# Designing a minibinder against a ribonuclease P protein

A binder for a lysine-rich surface has to deal with flexible, positively charged side chains that are already well solvated by water, while also fitting the nonpolar residues among them. That was the problem posed by this site on the ribonuclease P protein component from Candidatus Woesebacteria. All structures and all gains or losses in binding described here were computed, and none was checked by experiment.

Target sequence: MLPHRYSLAQEREFARVKKEGKTLQSESFGASFIYEGENIPSRFGFIVSNKISKLAVERNRIKRAMKEGVRGMLEKVDFGFLAVFFAKPTATKRTGEEITNEVKEVITKII

Starting minibinder, 78 residues: SEEIEELRRLYEKVMAAASPEMREVLLSVIKDILKNPEESEESEENREDLILLSMYMGPKSELVERFIRLLREVAREQ

In silico complex, binder last:
């Protein structure tokens, strides 16, 4: 479980990542990120639109899988990152483990 | 009218920049707007949809934002 202190909650933070961030694409999601410096705690947002799936259970499965990928990499991304992960339609065709591993691979590329 | 011409121009630019996957998402968003044009654009669902489209479009996110805003304005007039 990813601790809540790592949650990106504010609209202005989403807007800033959108405007200033670098984006990497993966099969199940895209990820946009900014590095703010080592003295700032990292925060992460996870977006699964109802356009990806109308089933809340499915959206929560995808969101939890992405969160687990970040949690598993926290030693490497504890500080400095402001990042948003956004699911693609293909995420509905992937297992939670596959999505979690994709997140870890993307994080390896941004560090 | 000028609004309709601008809407068509923006639609063409956005669709040309979008991947096939994102075109499907965009068309679904358009359908929802036309079905319920009075819905607030500040709803959590609409905000998440716009964020998804904008992040996928990257530097061209302003185009999709302008398109969606104008589409809502035109749809509310009819």
């Amino acid at each position: 479980m990813l601790p809540h202190r790592y949650s990106l909650a504010q609209e202005r933070e989403f807007a800033r990542v959108k405007k200033e961030g670098k984006t990497l694409q993966s099969e199940s999601f895209g990820a946009s990120f900014i590095y703010e410096g080592e003295n700032i705690p990292s925060r992460f947002g996870f977006i699964v639109s109802n356009k990806i799936s109308k089933l809340a259970v499915e959206r929560n499965r995808i969101k939890r899988a992405m969160k687990e990928g970040v949690r598993g990499m926290l030693e490497k991304v504890d500080f400095g990152f402001l990042a948003v992960f956004f699911a693609k339609p293909t995420a509905t065709k992937r297992t939670g483990e596959e999505i979690t591993n994709e997140v870890k691979e993307v994080i390896t590329k941004i560090i | 009218s000028e609004e309709i011409e601008e809407l068509r121009r923006l639609y063409e630019k956005v669709m040309a920049a979008a991947s096939p996957e994102m075109r499907e998402v965009l068309l679904s968003v358009i359908k929802d707007i036309l079905k319920n044009p009075e819905e607030s654009e500040e709803s959590e669902e609409n905000r998440e949809d716009l964020i998804l489209l904008s992040m996928y479009m990257g530097p061209k996110s302003e185009l999709v934002e302008r398109f969606i805003r104008l589409l809502r304005e035109v749809a509310r007039e009819q």

The starting model bound mainly through its second and third helices. Binder V25, S28, V29, D32, E45 and D49 gathered around target K51, which sits in a loop. Binder I51, L52 and M55 covered a nonpolar patch that included target F14, I47, V84 and F86. Each mutant was compared with the parent sequence, meaning the best design up to that point.

## 1. E45F/R47K/D49H

These substitutions in binder helix 3 weakened the modelled interaction. In the parent sequence, E45 and D49 formed salt bridges to target K51 and hydrogen bonds to target N50 and S49, respectively, while R47 paired with target E11. The mutant could not be placed reliably. Removing both acids may have mattered, but the effects could not be separated.

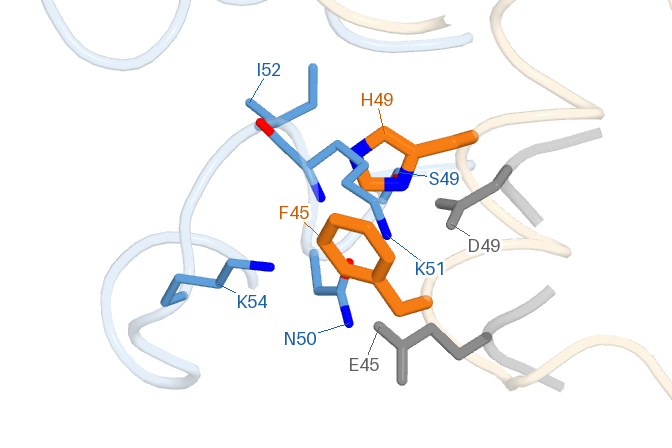
Binder E45F and D49H, laid onto the parent pose near target S49, N50 and K51, with old side chains in gray, new ones in orange and target residues in blue. In every panel, a dashed line is a polar contact in that particular model; the text goes by what most predictions agree on, which may be fewer bonds.

## 2. Y56Q

With Y56Q in helix 3, the modelled interaction became weaker. The tyrosine had rested against target K88. No dependable binding mode emerged for the mutant, so what glutamine did in this background remained unknown.

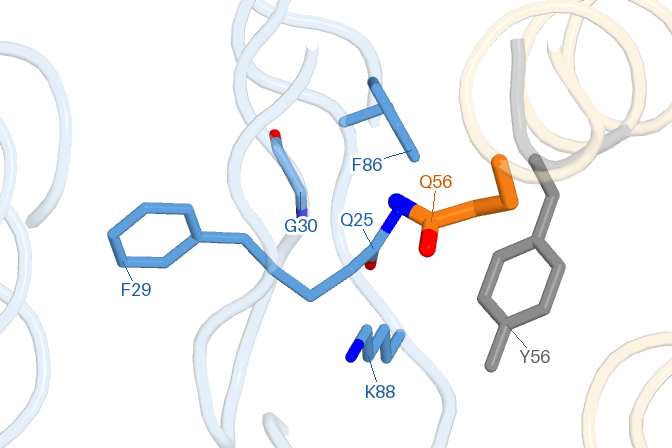
Binder Y56Q, overlaid on the parent pose beside target Q25, F86 and K88.

## 3. E45Q/E48D/D49N

The modelled interaction was weaker for this helix 3 mutant. Binder E45 and D49 became amides, which can hydrogen-bond but lack the charge to form salt bridges with target K51. Binder E48, which had lain against target I47, was shortened. The resulting pose was uncertain, and no single substitution could be blamed.

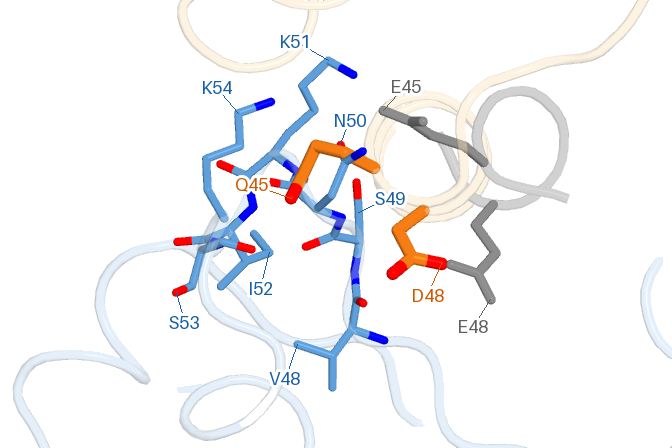
Binder E45Q and E48D, superposed on the parent pose by the target loop from V48 to K54.

## 4. S28V

S28V, in helix 2, gave a weaker modelled interaction. The serine had touched target K51, and valine could in principle lie along a lysine's hydrocarbon stem. The mutant's placement was too uncertain to show this, and the contacts did not explain the loss.

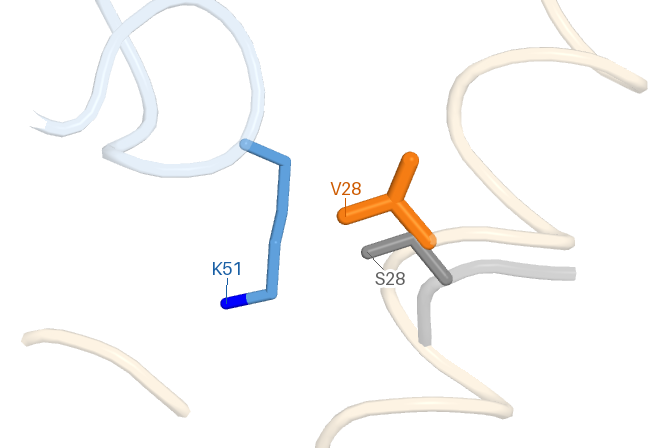
Binder S28V next to target K51.

## 5. S28D/D49E/E65D

Together these substitutions weakened the modelled interaction. They added an acid at binder position 28 beside target K51, lengthened the acid that bonded to target S49 and K51, and shortened the helix 4 acid that paired with target K18. No trustworthy pose resulted. Extra negative charge was evidently not enough, perhaps because salt bridges also depend on reach.

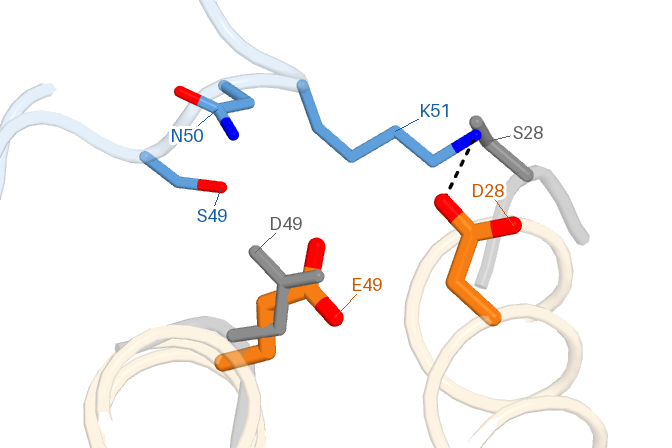
Binder D49E and S28D near target S49, N50 and K51.

## 6. I51F

I51F, in helix 3, made the modelled interaction stronger. Isoleucine had touched target F14 and I47. Phenylalanine kept both and also reached target K18, V84 and F86, suggesting that the larger ring filled the nonpolar patch more completely.

Elsewhere, binder E21 gained a salt bridge to target K93, and binder M22 and V25 met target P89 and I52, respectively. The bridges from binder E45 to target K51 and from binder E65 to target K18 disappeared. This mutant became the parent sequence.

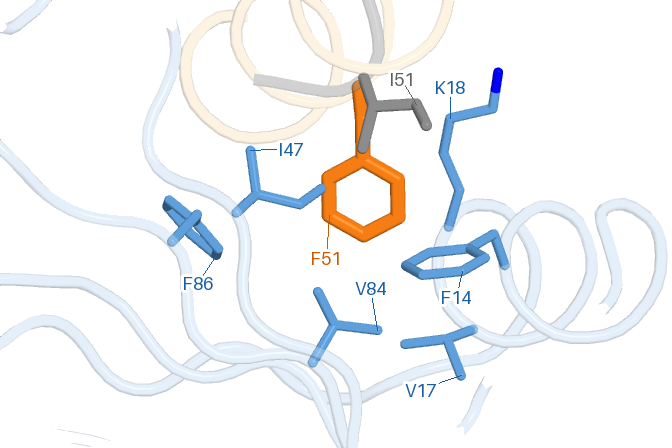
Binder I51F among target F14, V17, K18, I47, V84 and F86.

## 7. S28D/D32E/E45L

The modelled interaction became much weaker with this combination. Binder S28 and D32 had engaged target K51, the latter through a salt bridge, and binder E45 had hydrogen-bonded to target N50. A leucine side chain cannot make that bond, and the altered acids may have fitted the lysine poorly. Without a reliable pose, neither explanation could be checked.

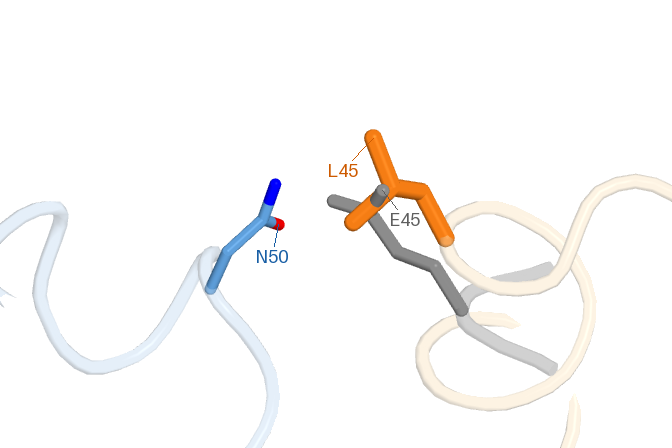
Binder E45L beside target N50.

## 8. D32Y/R47Q/D49E

This mutant had a far weaker modelled interaction and no well-defined placement. It removed the charge with which binder D32 bound target K51, replaced the arginine lying against target E11, and lengthened binder residue 49, the partner of target S49 and K51. Disruption around the target loop was a plausible cause, though no substitution was isolated.

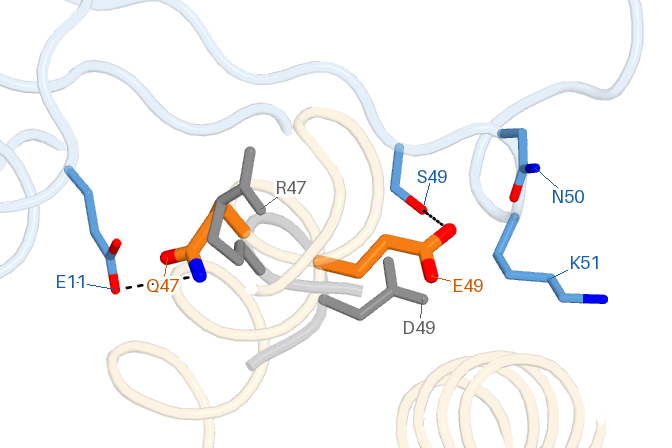
Binder D49E and R47Q with target E11, S49, N50 and K51.

## 9. S54D

S54D, in helix 3, weakened the modelled interaction. Aspartate kept the serine's contact with target K18 and added a salt bridge to it, and the bridge from binder E45 to target K51 returned. However, binder E21, M22 and V25 lost their respective contacts with target K93, P89 and I52. The new ion pairs apparently did not make up for these losses along helix 2.

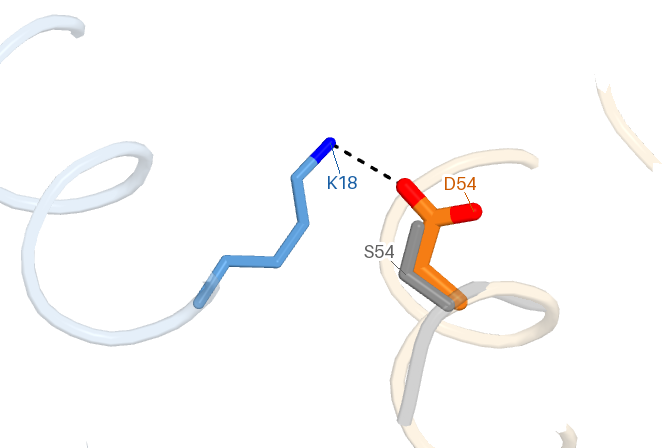
Binder S54D next to target K18.

## 10. E21Q

The modelled interaction was essentially unchanged by E21Q in helix 2. Glutamine still lay against target P89 but gave up the salt bridge to target K93, which therefore seemed to contribute little. The parent sequence retained E21.

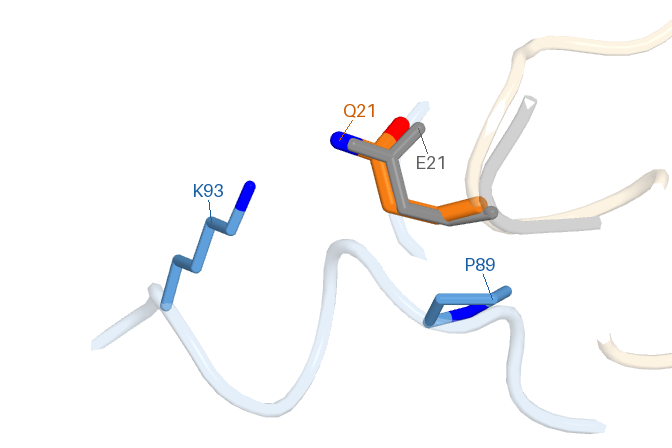
Binder E21Q with target P89 and K93.

## 11. S19D/S28V/D49T

This combination strengthened the modelled interaction. Binder residue 19, in a loop, had no persistent target contact before or after. Binder V28 lay against target K51, as serine had. Binder T49 kept the hydrogen bond to target S49 and the packing on target K51, without the salt bridge.

Binder E21 left target K93, settled against target K88 and hydrogen-bonded to target T90, including its backbone. Binder M22 and V25 lost contact with target P89 and K51, respectively. S28V had been unfavorable alone in the starting design, and the credit here could not be divided. All three substitutions entered the parent sequence.

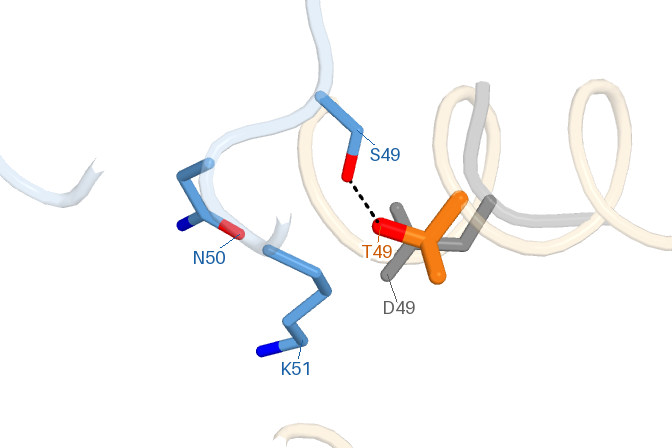
Binder D49T by target S49, N50 and K51.

## 12. M55D

M55D, in helix 3, left the modelled interaction far weaker. Methionine had packed against target K18 and F86, and the mutant could not be positioned with confidence. Despite the nearby lysine, a short charged side chain was probably a poor replacement for a flexible nonpolar one over the aromatic ring.

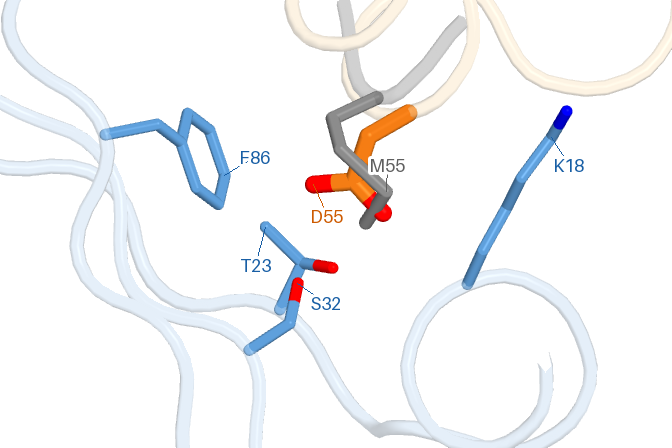
Binder M55D, overlaid on the parent pose near target K18, T23, S32 and F86.

## 13. Y56K

A much weaker modelled interaction followed Y56K. In this parent sequence, the tyrosine touched target Q25, F86 and K88 and hydrogen-bonded to the backbone of target G30. The mutant's pose was unresolved, but a positive charge so close to target K88 may have been repelled.

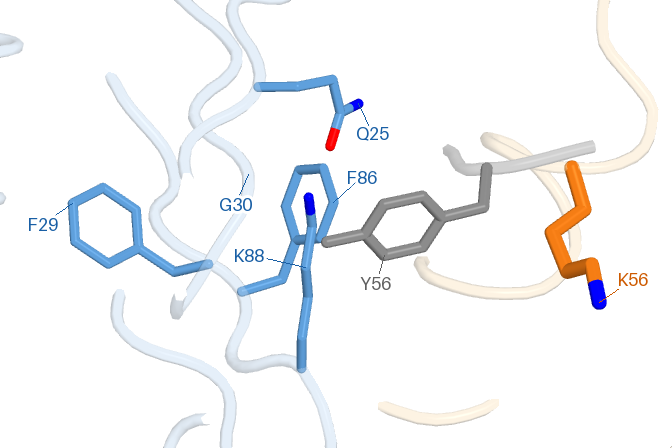
Binder Y56K among target Q25, F29, G30, F86 and K88.

## 14. T49Q

T49Q sharply weakened the modelled interaction. Threonine had hydrogen-bonded to target S49 while lying against target K51. No reliable pose was found with glutamine, which is also polar but may have been too long to make the same bond.

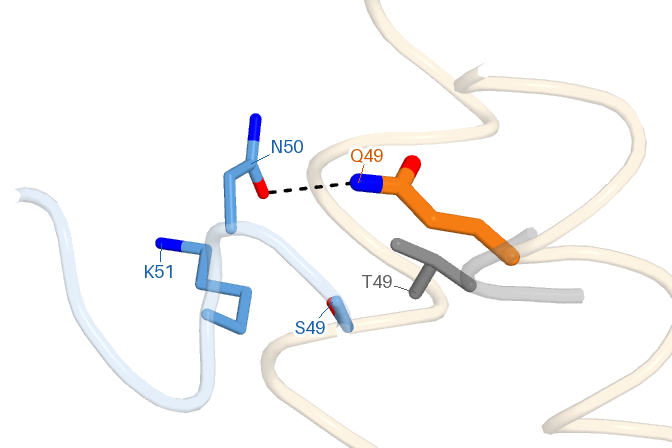
Binder T49Q beside target S49, N50 and K51.

## 15. T49A

The modelled interaction was also far weaker with T49A. Alanine has no hydroxyl for target S49 and offers less surface to target K51. Although the mutant's placement was uncertain, this result and T49Q together suggested that the position needed a side chain that was both compact and able to hydrogen-bond.

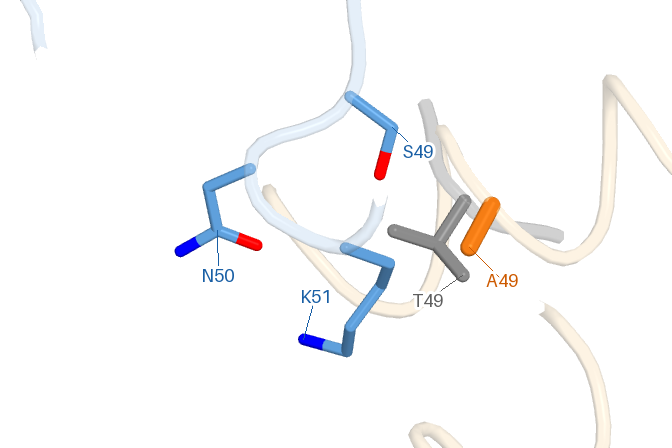
Binder T49A beside target S49, N50 and K51.

## 16. Y56Q

Made in the current parent sequence, Y56Q produced a far stronger modelled interaction. Glutamine gave up the tyrosine's contacts with target K88 and the G30 backbone, stayed against target F86 and formed a hydrogen bond to target Q25. Binder V25 also regained target K51.

The same substitution had been unfavorable in the starting design, so its value depended on the background. The intervening substitutions may have positioned helix 3 so that the amide could reach its partner. Q56 was carried forward.

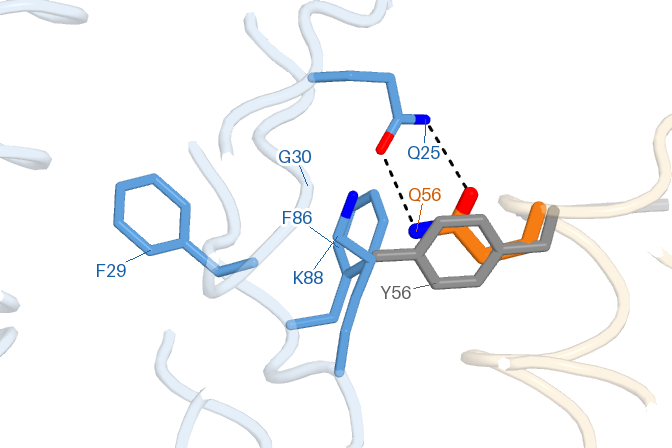
Binder Y56Q among target Q25, F29, G30, F86 and K88.

## 17. E21Y

With E21Y, the modelled interaction weakened greatly. Glutamate had packed on target K88 and P89, formed a salt bridge with that lysine and hydrogen-bonded to target T90 and its backbone. The mutant had no dependable pose. Since glutamine had been tolerated in an earlier background, the ring's bulk and altered bonding geometry may have mattered as well as the lost charge.

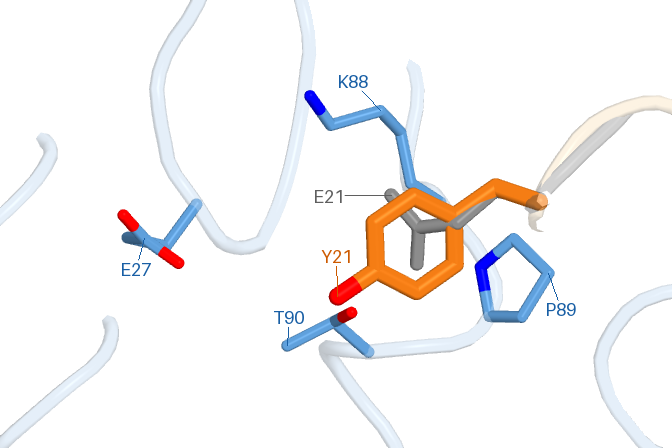
Binder E21Y, laid onto the parent pose near target E27, K88, P89 and T90.

## 18. F51M

F51M made the modelled interaction much weaker. Phenylalanine had spanned target F14, K18, I47, V84 and F86, and no convincing placement emerged with methionine. As isoleucine had also done worse than phenylalanine, the patch seemed to favor a broad, rigid ring over an aliphatic side chain.

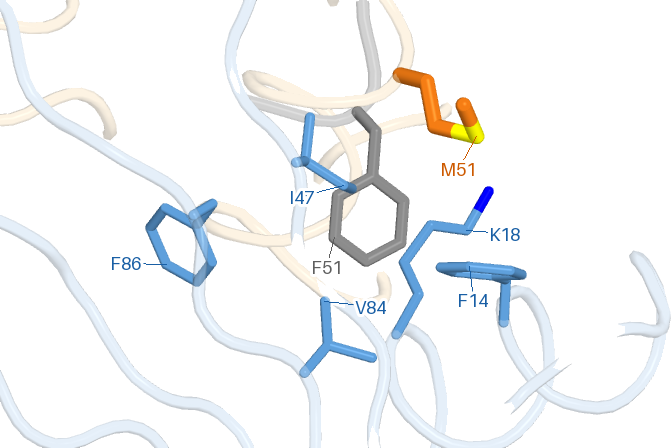
Binder F51M with target F14, K18, I47, V84 and F86.

## 19. Q56L

Q56L resulted in a weaker modelled interaction. Leucine lay against target K88, losing both the hydrogen bond to target Q25 and the contact with target F86. Binder R47 gained a salt bridge to target E11, while binder V25 left target K51. The result supported a role for the amide, and the parent sequence kept Q56.

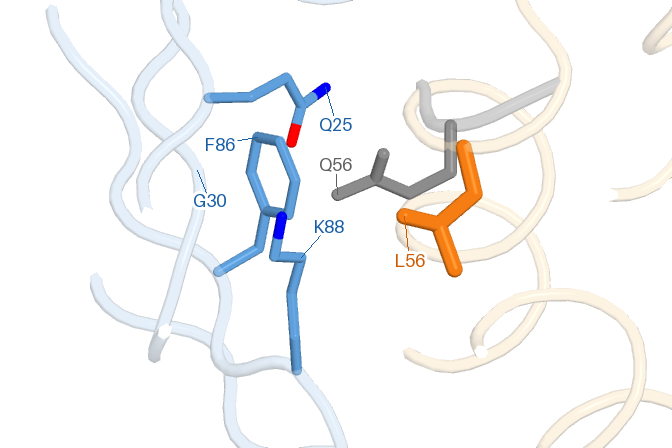
Binder Q56L with target Q25, G30, F86 and K88.

## The best design

The best design was mutant 16, carrying S19D/S28V/D49T/I51F/Y56Q. Its modelled interaction was far stronger than that of the starting design, and its interface was predicted with confidence.

Final sequence: SEEIEELRRLYEKVMAAADPEMREVLLVVIKDILKNPEESEESEENRETLFLLSMQMGPKSELVERFIRLLREVAREQ

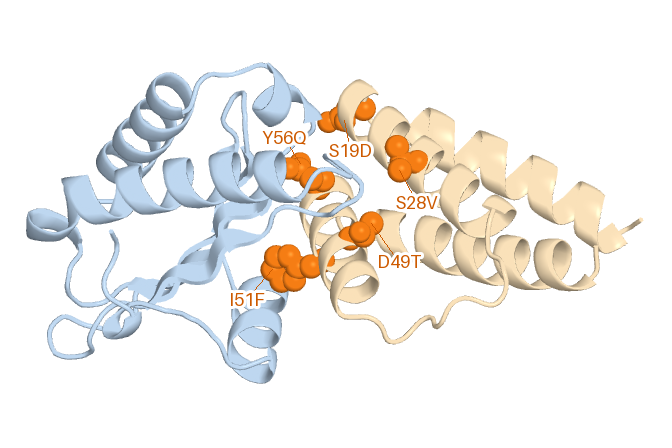
The final complex, with the target in pale blue, the binder in pale orange and side chains that differ from the start as orange spheres.

## What this target wants from a binder

The predictions favored a nonpolar core on helix 3, with an aromatic ring at binder position 51 covering target F14, I47, V84 and F86. Beside it, binder M55 lay over target K18 and F86, and binder L52 met target I52 and F86.

Around this core, the predictions favored polar groups of the right length. Binder T49 offered a compact hydroxyl to target S49, and binder Q56 offered an amide to target Q25, though Q56 helped only in the later background. Binder E21 engaged target K88 and T90. Target K51 was flanked by binder V25, V28 and V29, with binder D32 pairing with target K51 and K54, although the separate benefit of these binder residues was not established.

The predictions disfavored aliphatic residues at binder position 51, aspartate at 54 or 55, glutamine or alanine at 49, lysine or leucine at 56, and tyrosine at 21. Despite the many target lysines, no mutant that added an acid directly beside one came out ahead; the predictions favored close packing and well-placed hydrogen bonds over additional charge.